Interviewer: The target is SpoIIID, the sporulation stage III transcriptional regulator from Clostridia, or possibly one domain of it. Its sequence is: MVLSDDDLILLAEYMIINRATVRQAAAKFGVSKSGVHSAVTLRLKQIDTGRAHEVSGVLQENREARARRGGLAVWQKKRSINDREVLMV

The starting binder is a nanobody, numbered sequentially along its chain rather than by an antibody scheme: QVQLQESGGGLVQAGGSLRVSCAASGRTDSIFATAWFRQAPGKEREFLAAMLFVGRTEYGDSVRGRFTISRDYAKNSVDLQLDGLRPEDTAVYYCAAILGVRNRGRAESYDYWGQGTQVTVSS

Computed backbone of the complex, before any changes:
């Protein structure tokens, strides 16, 4: 699906103001996640390089936050298993 | 599963003013934009104005400057102030909601519609 230039800028502003994930933006705008990602990473650079840069920062922040949550969850699962082994001694 | 209900229609003399209101219920957090259209007898529905969820407004060319769309937070409604009314503004006024970033000026884009409210302008 192809957004108008004005609506692509609106999408970008929404993501910047709300620190929105691609999933959140896709749901709000009624478009696919891949459509949001390609529009803001490729097409947006052609019409508004400043907002494209800001959105790339939001995407990076969200990737880093997701990685921290995933890593913490794995660490907590390993710790829980180890605690059970110690108690069985 | 959005429901829309218009109110505020009626009979008014030329040069007068009227405010029509659109109350939304149901999954209102899913609304991308709320818009007003009108339909006169024998004509297609005409886009008047839209209120986007971020507060941005969009107007049709024929009514720019005479009609004003606004959000009434106390009533949780999207209102259209109709000023400088003329007999040719006589129509059924419809509220509509769109759930995504489609063309707001086209009636075919809208997912939900109210029942309409009659506005009649006498000469």

Where does it sit?

Designer: On a site made of the target's Asp7, Leu10, Glu13, Tyr14, Ala27, Lys28 and Phe29 in helices, and Met1, Leu3 and Gly30 in loops. All structures and binding effects here are computed, not measured. Each trial is compared with the template, meaning the best design so far.

Interviewer: The first trial puts serine in place of Val54 and tyrosine in place of Arg56, both in the binder's CDR2. What happens?

Designer: Predicted binding is greatly reduced. Val54 only grazes the target's Leu10, and Arg56 its Asp6, yet the variant has no reliable pose. Such light contacts don't explain the loss.

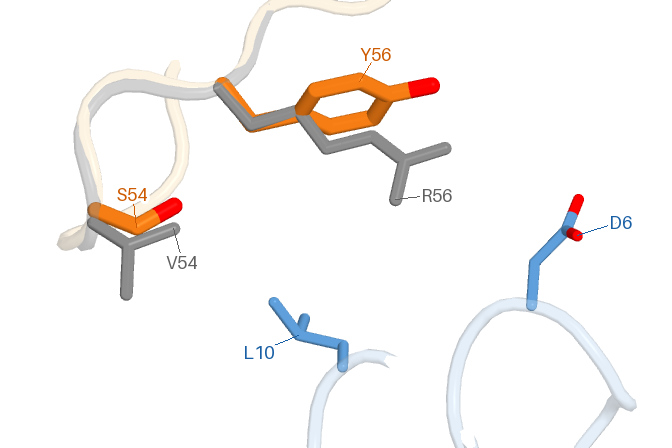
Serine in place of Val54 and tyrosine in place of Arg56, overlaid on the template's pose, with old side chains gray, new ones orange, and target Asp6 and Leu10 blue. In every panel, a dashed line is a polar contact in that particular model; the description keeps to bonds found in a majority of the models.

Interviewer: What about leucine in place of Arg56, by itself?

Designer: That is predicted to weaken binding. Leucine keeps no lasting contact with the target. Arginine's charge may offer some attraction to the target's Asp6, though they scarcely meet.

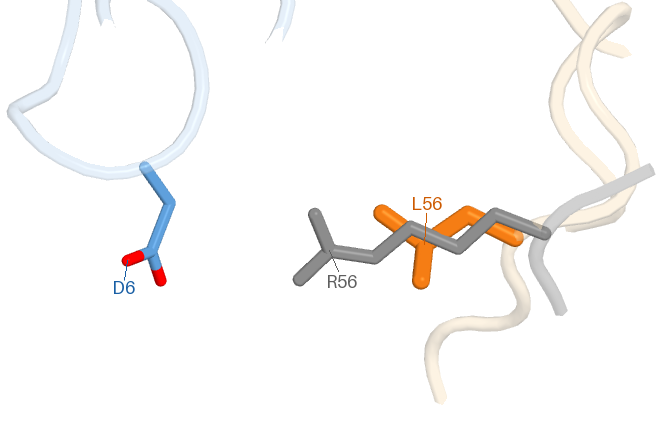
Leucine in place of Arg56, with target Asp6.

Interviewer: And methionine in place of Phe32 in CDR1, with asparagine in place of Val101 in CDR3?

Designer: The pair is predicted to be very damaging, leaving no dependable pose. In the template both rest against the target's Phe29. Val101 also touches its Leu3 and Asp7, and makes a backbone-to-backbone hydrogen bond with Phe29. Losing a ring or adding a polar group could each spoil this largely hydrophobic patch.

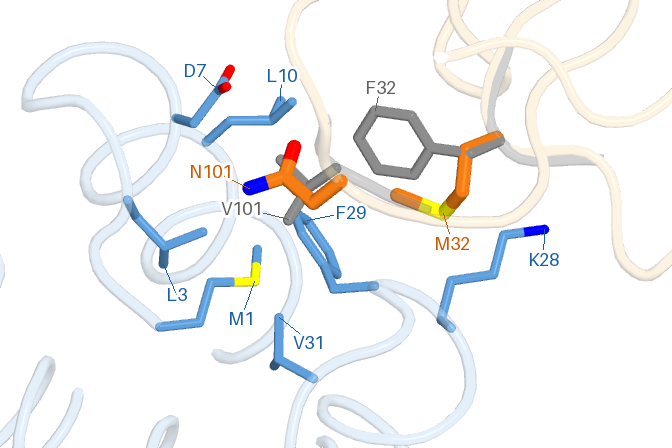
Methionine in place of Phe32 and asparagine in place of Val101, overlaid on the template's pose, with target Leu3, Asp7 and Phe29.

Interviewer: How does glutamate in place of Asp29, in CDR1, fare?

Designer: It is predicted to be tolerated, and the template stays. Both residues make a backbone hydrogen bond to the target's Lys28, which presumably makes side-chain length unimportant.

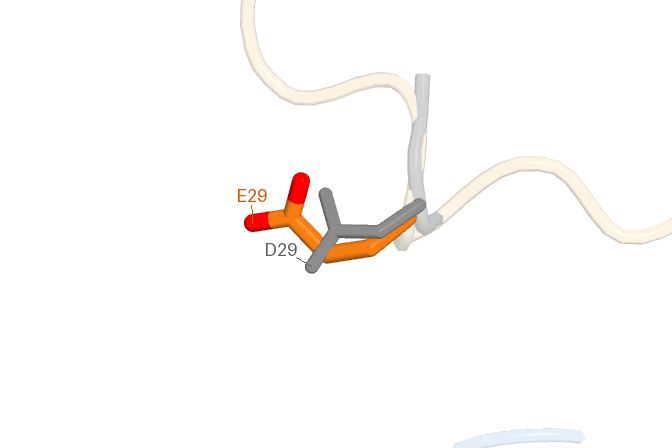
Glutamate in place of Asp29, with no target residue near enough to draw.

Interviewer: Glycine in place of Arg104, in CDR3?

Designer: Predicted binding is sharply reduced. Arg104 forms a salt bridge with the target's Asp7. Glycine has no side chain to supply it, and no convincing pose remains, so that charge pair may anchor the loop.

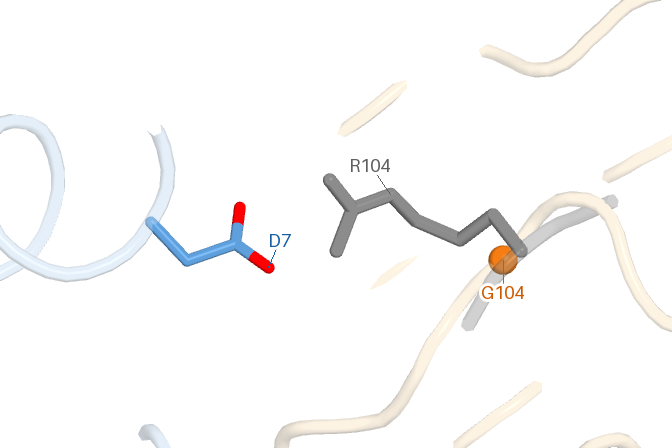
Glycine in place of Arg104, overlaid on the template's pose, with target Asp7.

Interviewer: Also in CDR3, what does phenylalanine in place of Leu99 do?

Designer: It leaves predicted binding essentially unchanged. Leu99 just brushes the target's Lys28, and the ring finds no stable contact, so there seems little to lose here.

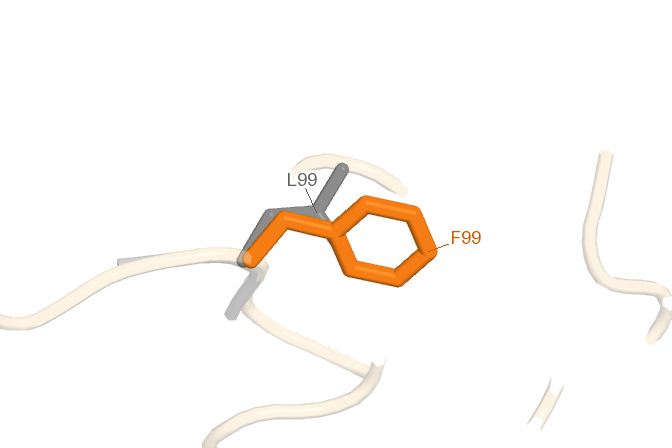
Phenylalanine in place of Leu99, with no target residue near enough to draw.

Interviewer: Take asparagine in place of Phe32 together with valine in place of Phe53.

Designer: They are predicted to weaken binding severely, and the pose becomes uncertain. The binder's Phe53, in CDR2, lies against the target's Tyr14, Lys28 and Phe29, while Phe32 also meets Phe29. Smaller side chains probably can't cover that aromatic surface, though the blame can't be divided.

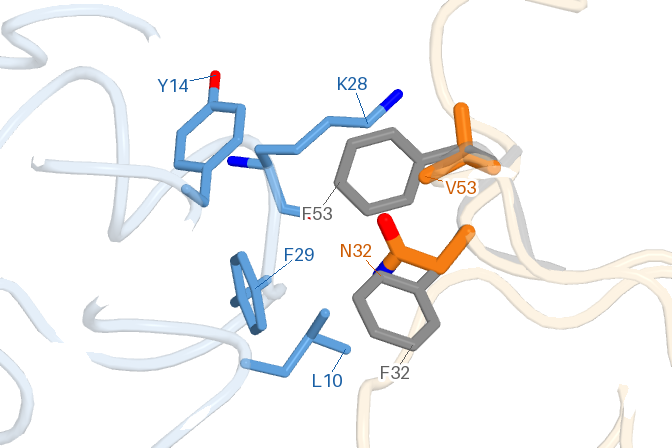
Asparagine in place of Phe32 and valine in place of Phe53, overlaid on the template's pose, with target Tyr14, Lys28 and Phe29.

Interviewer: What of alanine in place of Asp29 and isoleucine in place of Leu99?

Designer: Both together are predicted to be tolerated, without displacing the template. Alanine keeps the backbone hydrogen bond to the target's Lys28, so the acid appears dispensable. Isoleucine gives up only leucine's faint touch on that lysine.

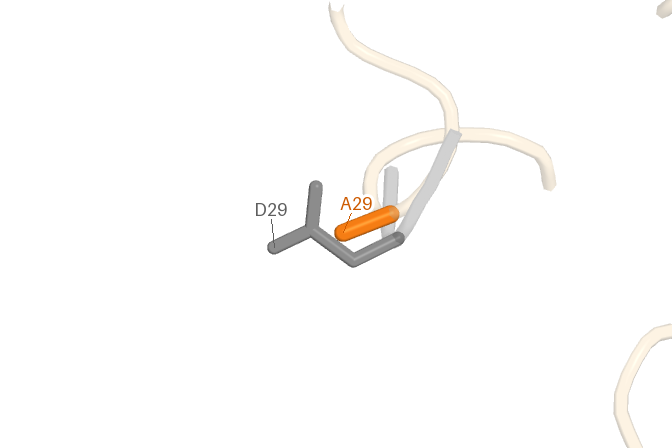
Alanine in place of Asp29, with no target residue near enough to draw.

Interviewer: And valine in place of both Leu99 and Gly100?

Designer: Predicted binding is reduced. The binder's Gly100 sits at the fringe of the target's Phe29 and Gly30, and the variant has no trustworthy pose. Position 99 has accepted other swaps, so I suspect valine, which branches close to the backbone, fits poorly at 100. That isn't isolated, though.

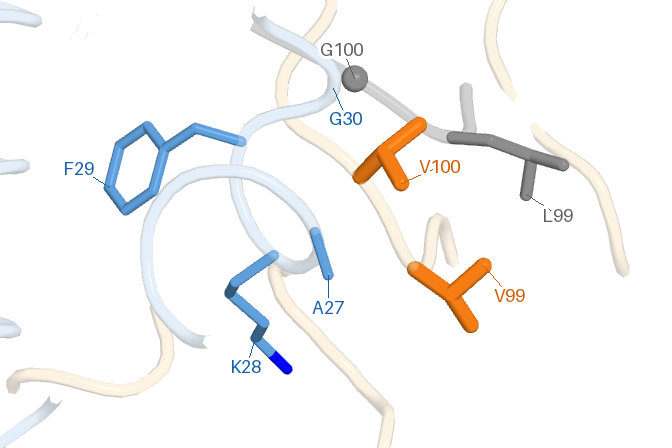
Valine in place of Leu99 and Gly100, with target Lys28, Phe29 and Gly30.

Interviewer: Now tyrosine in place of Arg56, with alanine in place of Val101.

Designer: This is predicted to strengthen binding, and it becomes the template. Where arginine hardly reached the target, Tyr56 lies against its Leu10 and hydrogen-bonds to its Glu13, chemistry suited to a ring with a hydroxyl. Ala101 loses the target's Leu3 but keeps Asp7, Phe29 and the backbone hydrogen bond. Either swap could be responsible.

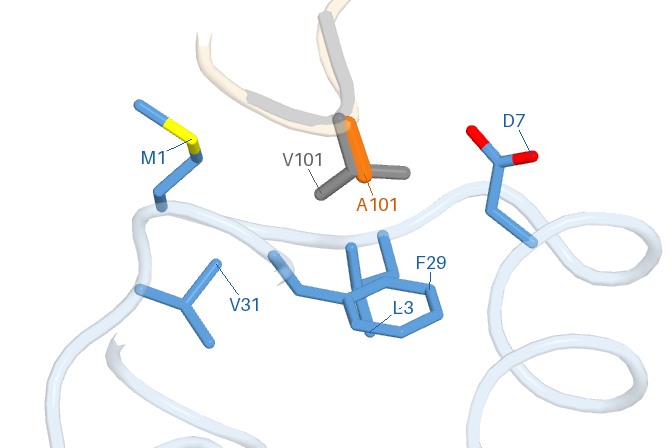
Alanine in place of Val101, with target Leu3, Asp7 and Phe29.

Interviewer: What follows from leucine in place of Asp29 and tyrosine in place of Phe32?

Designer: A large reduction in predicted binding. With no credible pose, neither the hydrogen bond to the target's Lys28 nor the packing on its Phe29 can be placed. Position 29 has been permissive, so the added hydroxyl at 32 is the likelier cause, perhaps too polar or bulky there.

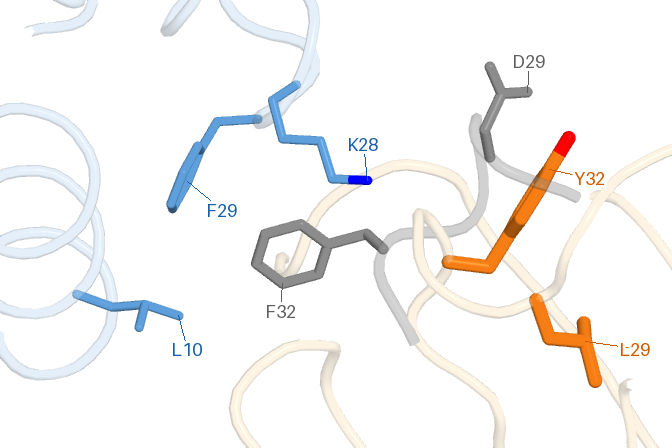
Leucine in place of Asp29 and tyrosine in place of Phe32, overlaid on the template's pose, with target Lys28 and Phe29.

Interviewer: Serine in place of Tyr56?

Designer: Predicted binding is about the same, and Tyr56 stays. Serine loses the contacts with the target's Leu10 and Glu13, so they apparently contribute little. That hints that Ala101 mattered in the earlier gain, without proving it.

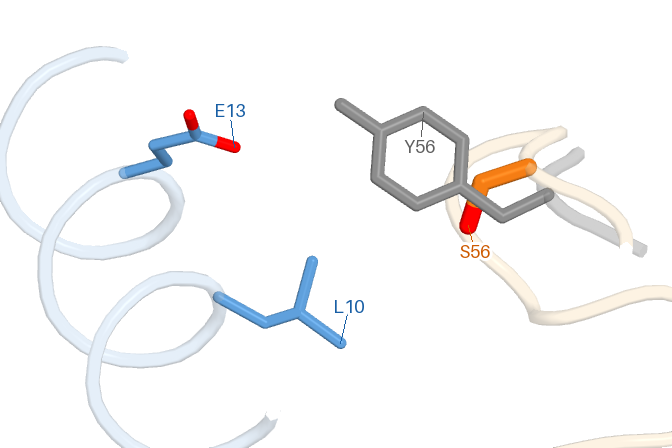
Serine in place of Tyr56, with target Leu10 and Glu13.

Interviewer: How about glutamate in place of Asp29, plus tyrosine in place of Phe53?

Designer: That is predicted to be highly damaging, with no reliable pose. Glutamate alone kept the bond to the target's Lys28 in the earlier template, which points toward Tyr53. Its hydroxyl may not fit where phenylalanine nestles among the target's Tyr14, Lys28 and Phe29.

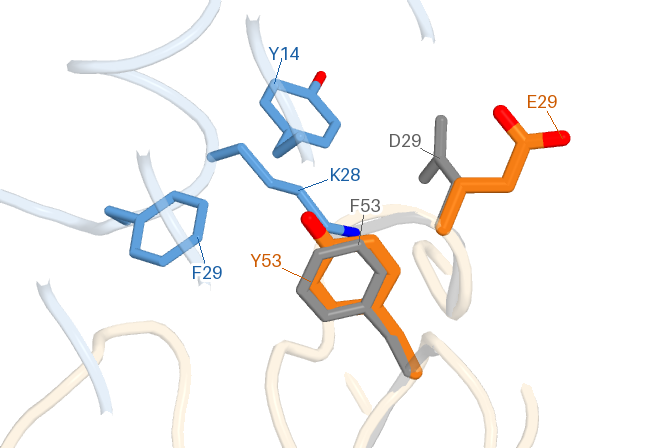
Glutamate in place of Asp29 and tyrosine in place of Phe53, overlaid on the template's pose, with target Tyr14, Lys28 and Phe29.

Interviewer: Consider serine in place of Val54, with asparagine in place of Ser109 in CDR3.

Designer: Predicted binding is improved, and both enter the template. Val54 has been resting on the target's Leu10, which serine barely reaches, and neither residue at 109 holds a target contact. The contacts don't explain the gain. Notably, Ser54 with Tyr56 fared badly in the first trial, so the surrounding sequence seems to matter.

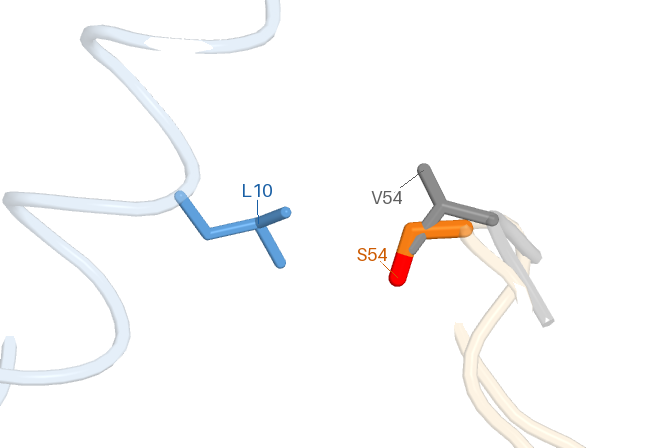
Serine in place of Val54, with target Leu10.

Interviewer: Leucine in place of Arg104?

Designer: It is predicted to weaken binding greatly. Leucine offers bulk but no charge for a salt bridge to the target's Asp7, and as with glycine, the pose is left in doubt.

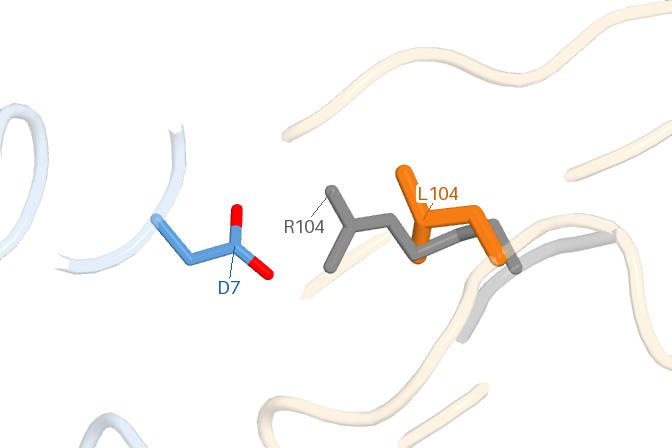
Leucine in place of Arg104, overlaid on the template's pose, with target Asp7.

Interviewer: What about tyrosine in place of Gly100?

Designer: That swap is predicted to be advantageous, and is carried forward. Glycine only skimmed the target's Phe29 and Gly30, whereas tyrosine packs against both, and the binder's Phe32 gains contact with the target's Leu10. A flat ring probably covers surface that glycine left bare.

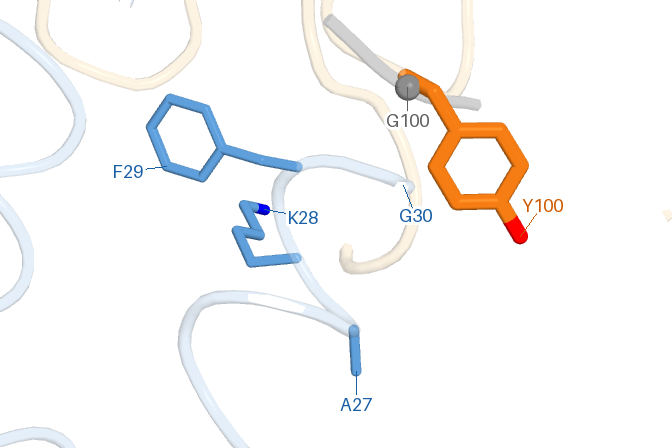
Tyrosine in place of Gly100, with target Phe29 and Gly30.

Interviewer: And tyrosine in place of Phe53, with leucine in place of Tyr100?

Designer: Predicted binding is heavily reduced. Tyr53 keeps the target's Tyr14, Lys28 and Phe29 but loses Leu10, which Phe53 reaches in this template. Leu100 keeps the target's Gly30 but loses Phe29. Each gives up a hydrophobic contact, so both may contribute.

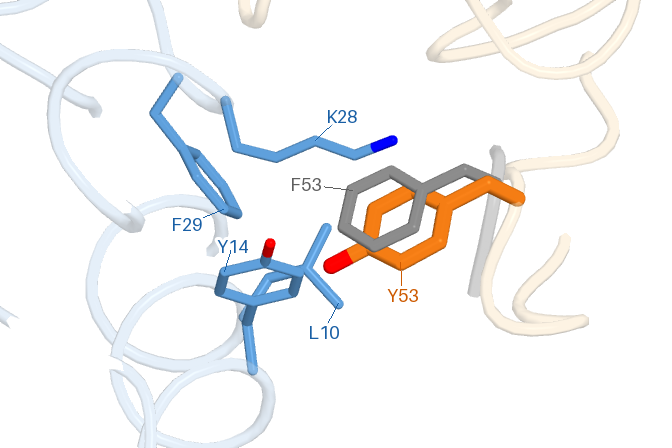
Tyrosine in place of Phe53, with target Leu10, Tyr14, Lys28 and Phe29.

Interviewer: Valine in place of Tyr100, and lysine in place of Ala101?

Designer: The combination is predicted to be very damaging. The pose shifts: Val100 meets the target's Lys28 instead of Phe29 and Gly30, and the backbone bond from position 101 moves from Phe29 to Lys28. Lys101 forms a salt bridge with the target's Asp7, but Arg104 loses its own, and Phe53 loses Lys28. New contacts from the binder's Ser30, Phe32 and Leu52 apparently don't compensate.

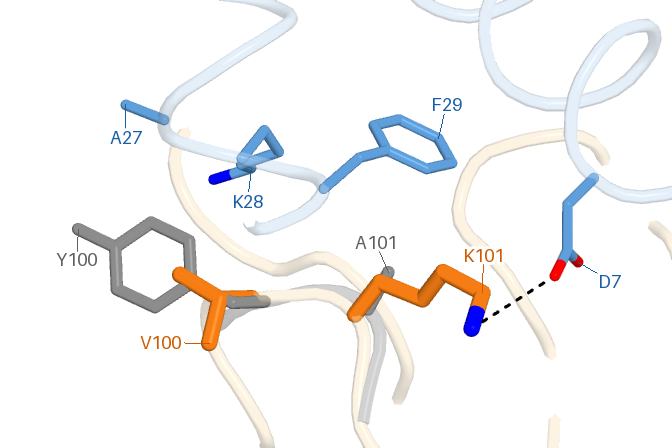
Valine in place of Tyr100 and lysine in place of Ala101, with the old binder overlaid on the new pose and target Asp7, Lys28 and Phe29.

Interviewer: Threonine in place of Ser54, with tyrosine in place of Arg104?

Designer: These are predicted to weaken binding markedly, leaving no dependable pose. Ser54 only grazes the target's Leu10, so losing the salt bridge to its Asp7 is the likelier cause, consistent with the other swaps at 104.

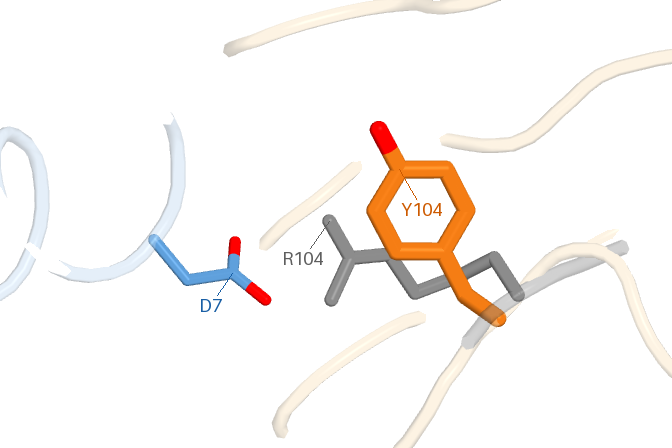
Tyrosine in place of Arg104, overlaid on the template's pose, with target Asp7.

Interviewer: Which design comes out best overall?

Designer: The one carrying Ser54, Tyr56, Tyr100, Ala101 and Asn109: QVQLQESGGGLVQAGGSLRVSCAASGRTDSIFATAWFRQAPGKEREFLAAMLFSGYTEYGDSVRGRFTISRDYAKNSVDLQLDGLRPEDTAVYYCAAILYARNRGRAENYDYWGQGTQVTVSS

Its predicted binding is greatly improved over the start, and its interface is modelled with confidence.

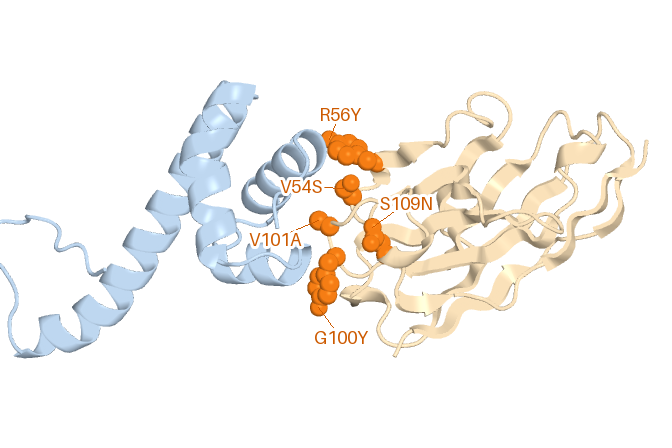
The final complex, with the target pale blue, the binder pale orange, and side chains that differ from the start as orange spheres.

Interviewer: So what does this target want from a binder?

Designer: The predictions favor aromatic cover around the target's Phe29, with a positive charge at its Asp7. In the binder, that means Phe32 and Phe53 against the target's Leu10 and Phe29, with Phe53 also reaching Tyr14 and Lys28. It means tyrosine at 100 over Phe29 and Gly30, a small residue at 101 keeping the backbone bond to Phe29, and arginine at 104.

Binder positions 29 and 99 look more forgiving, and 56 accepts tyrosine or serine. The binder's Glu58 remains near the target's like-charged Asp7, an untested point.

The predictions argue against uncharged residues at 104. They also disfavor replacing either phenylalanine, even with tyrosine, putting valine or leucine at 100, and putting asparagine or lysine at 101, although those warnings all rest on paired swaps.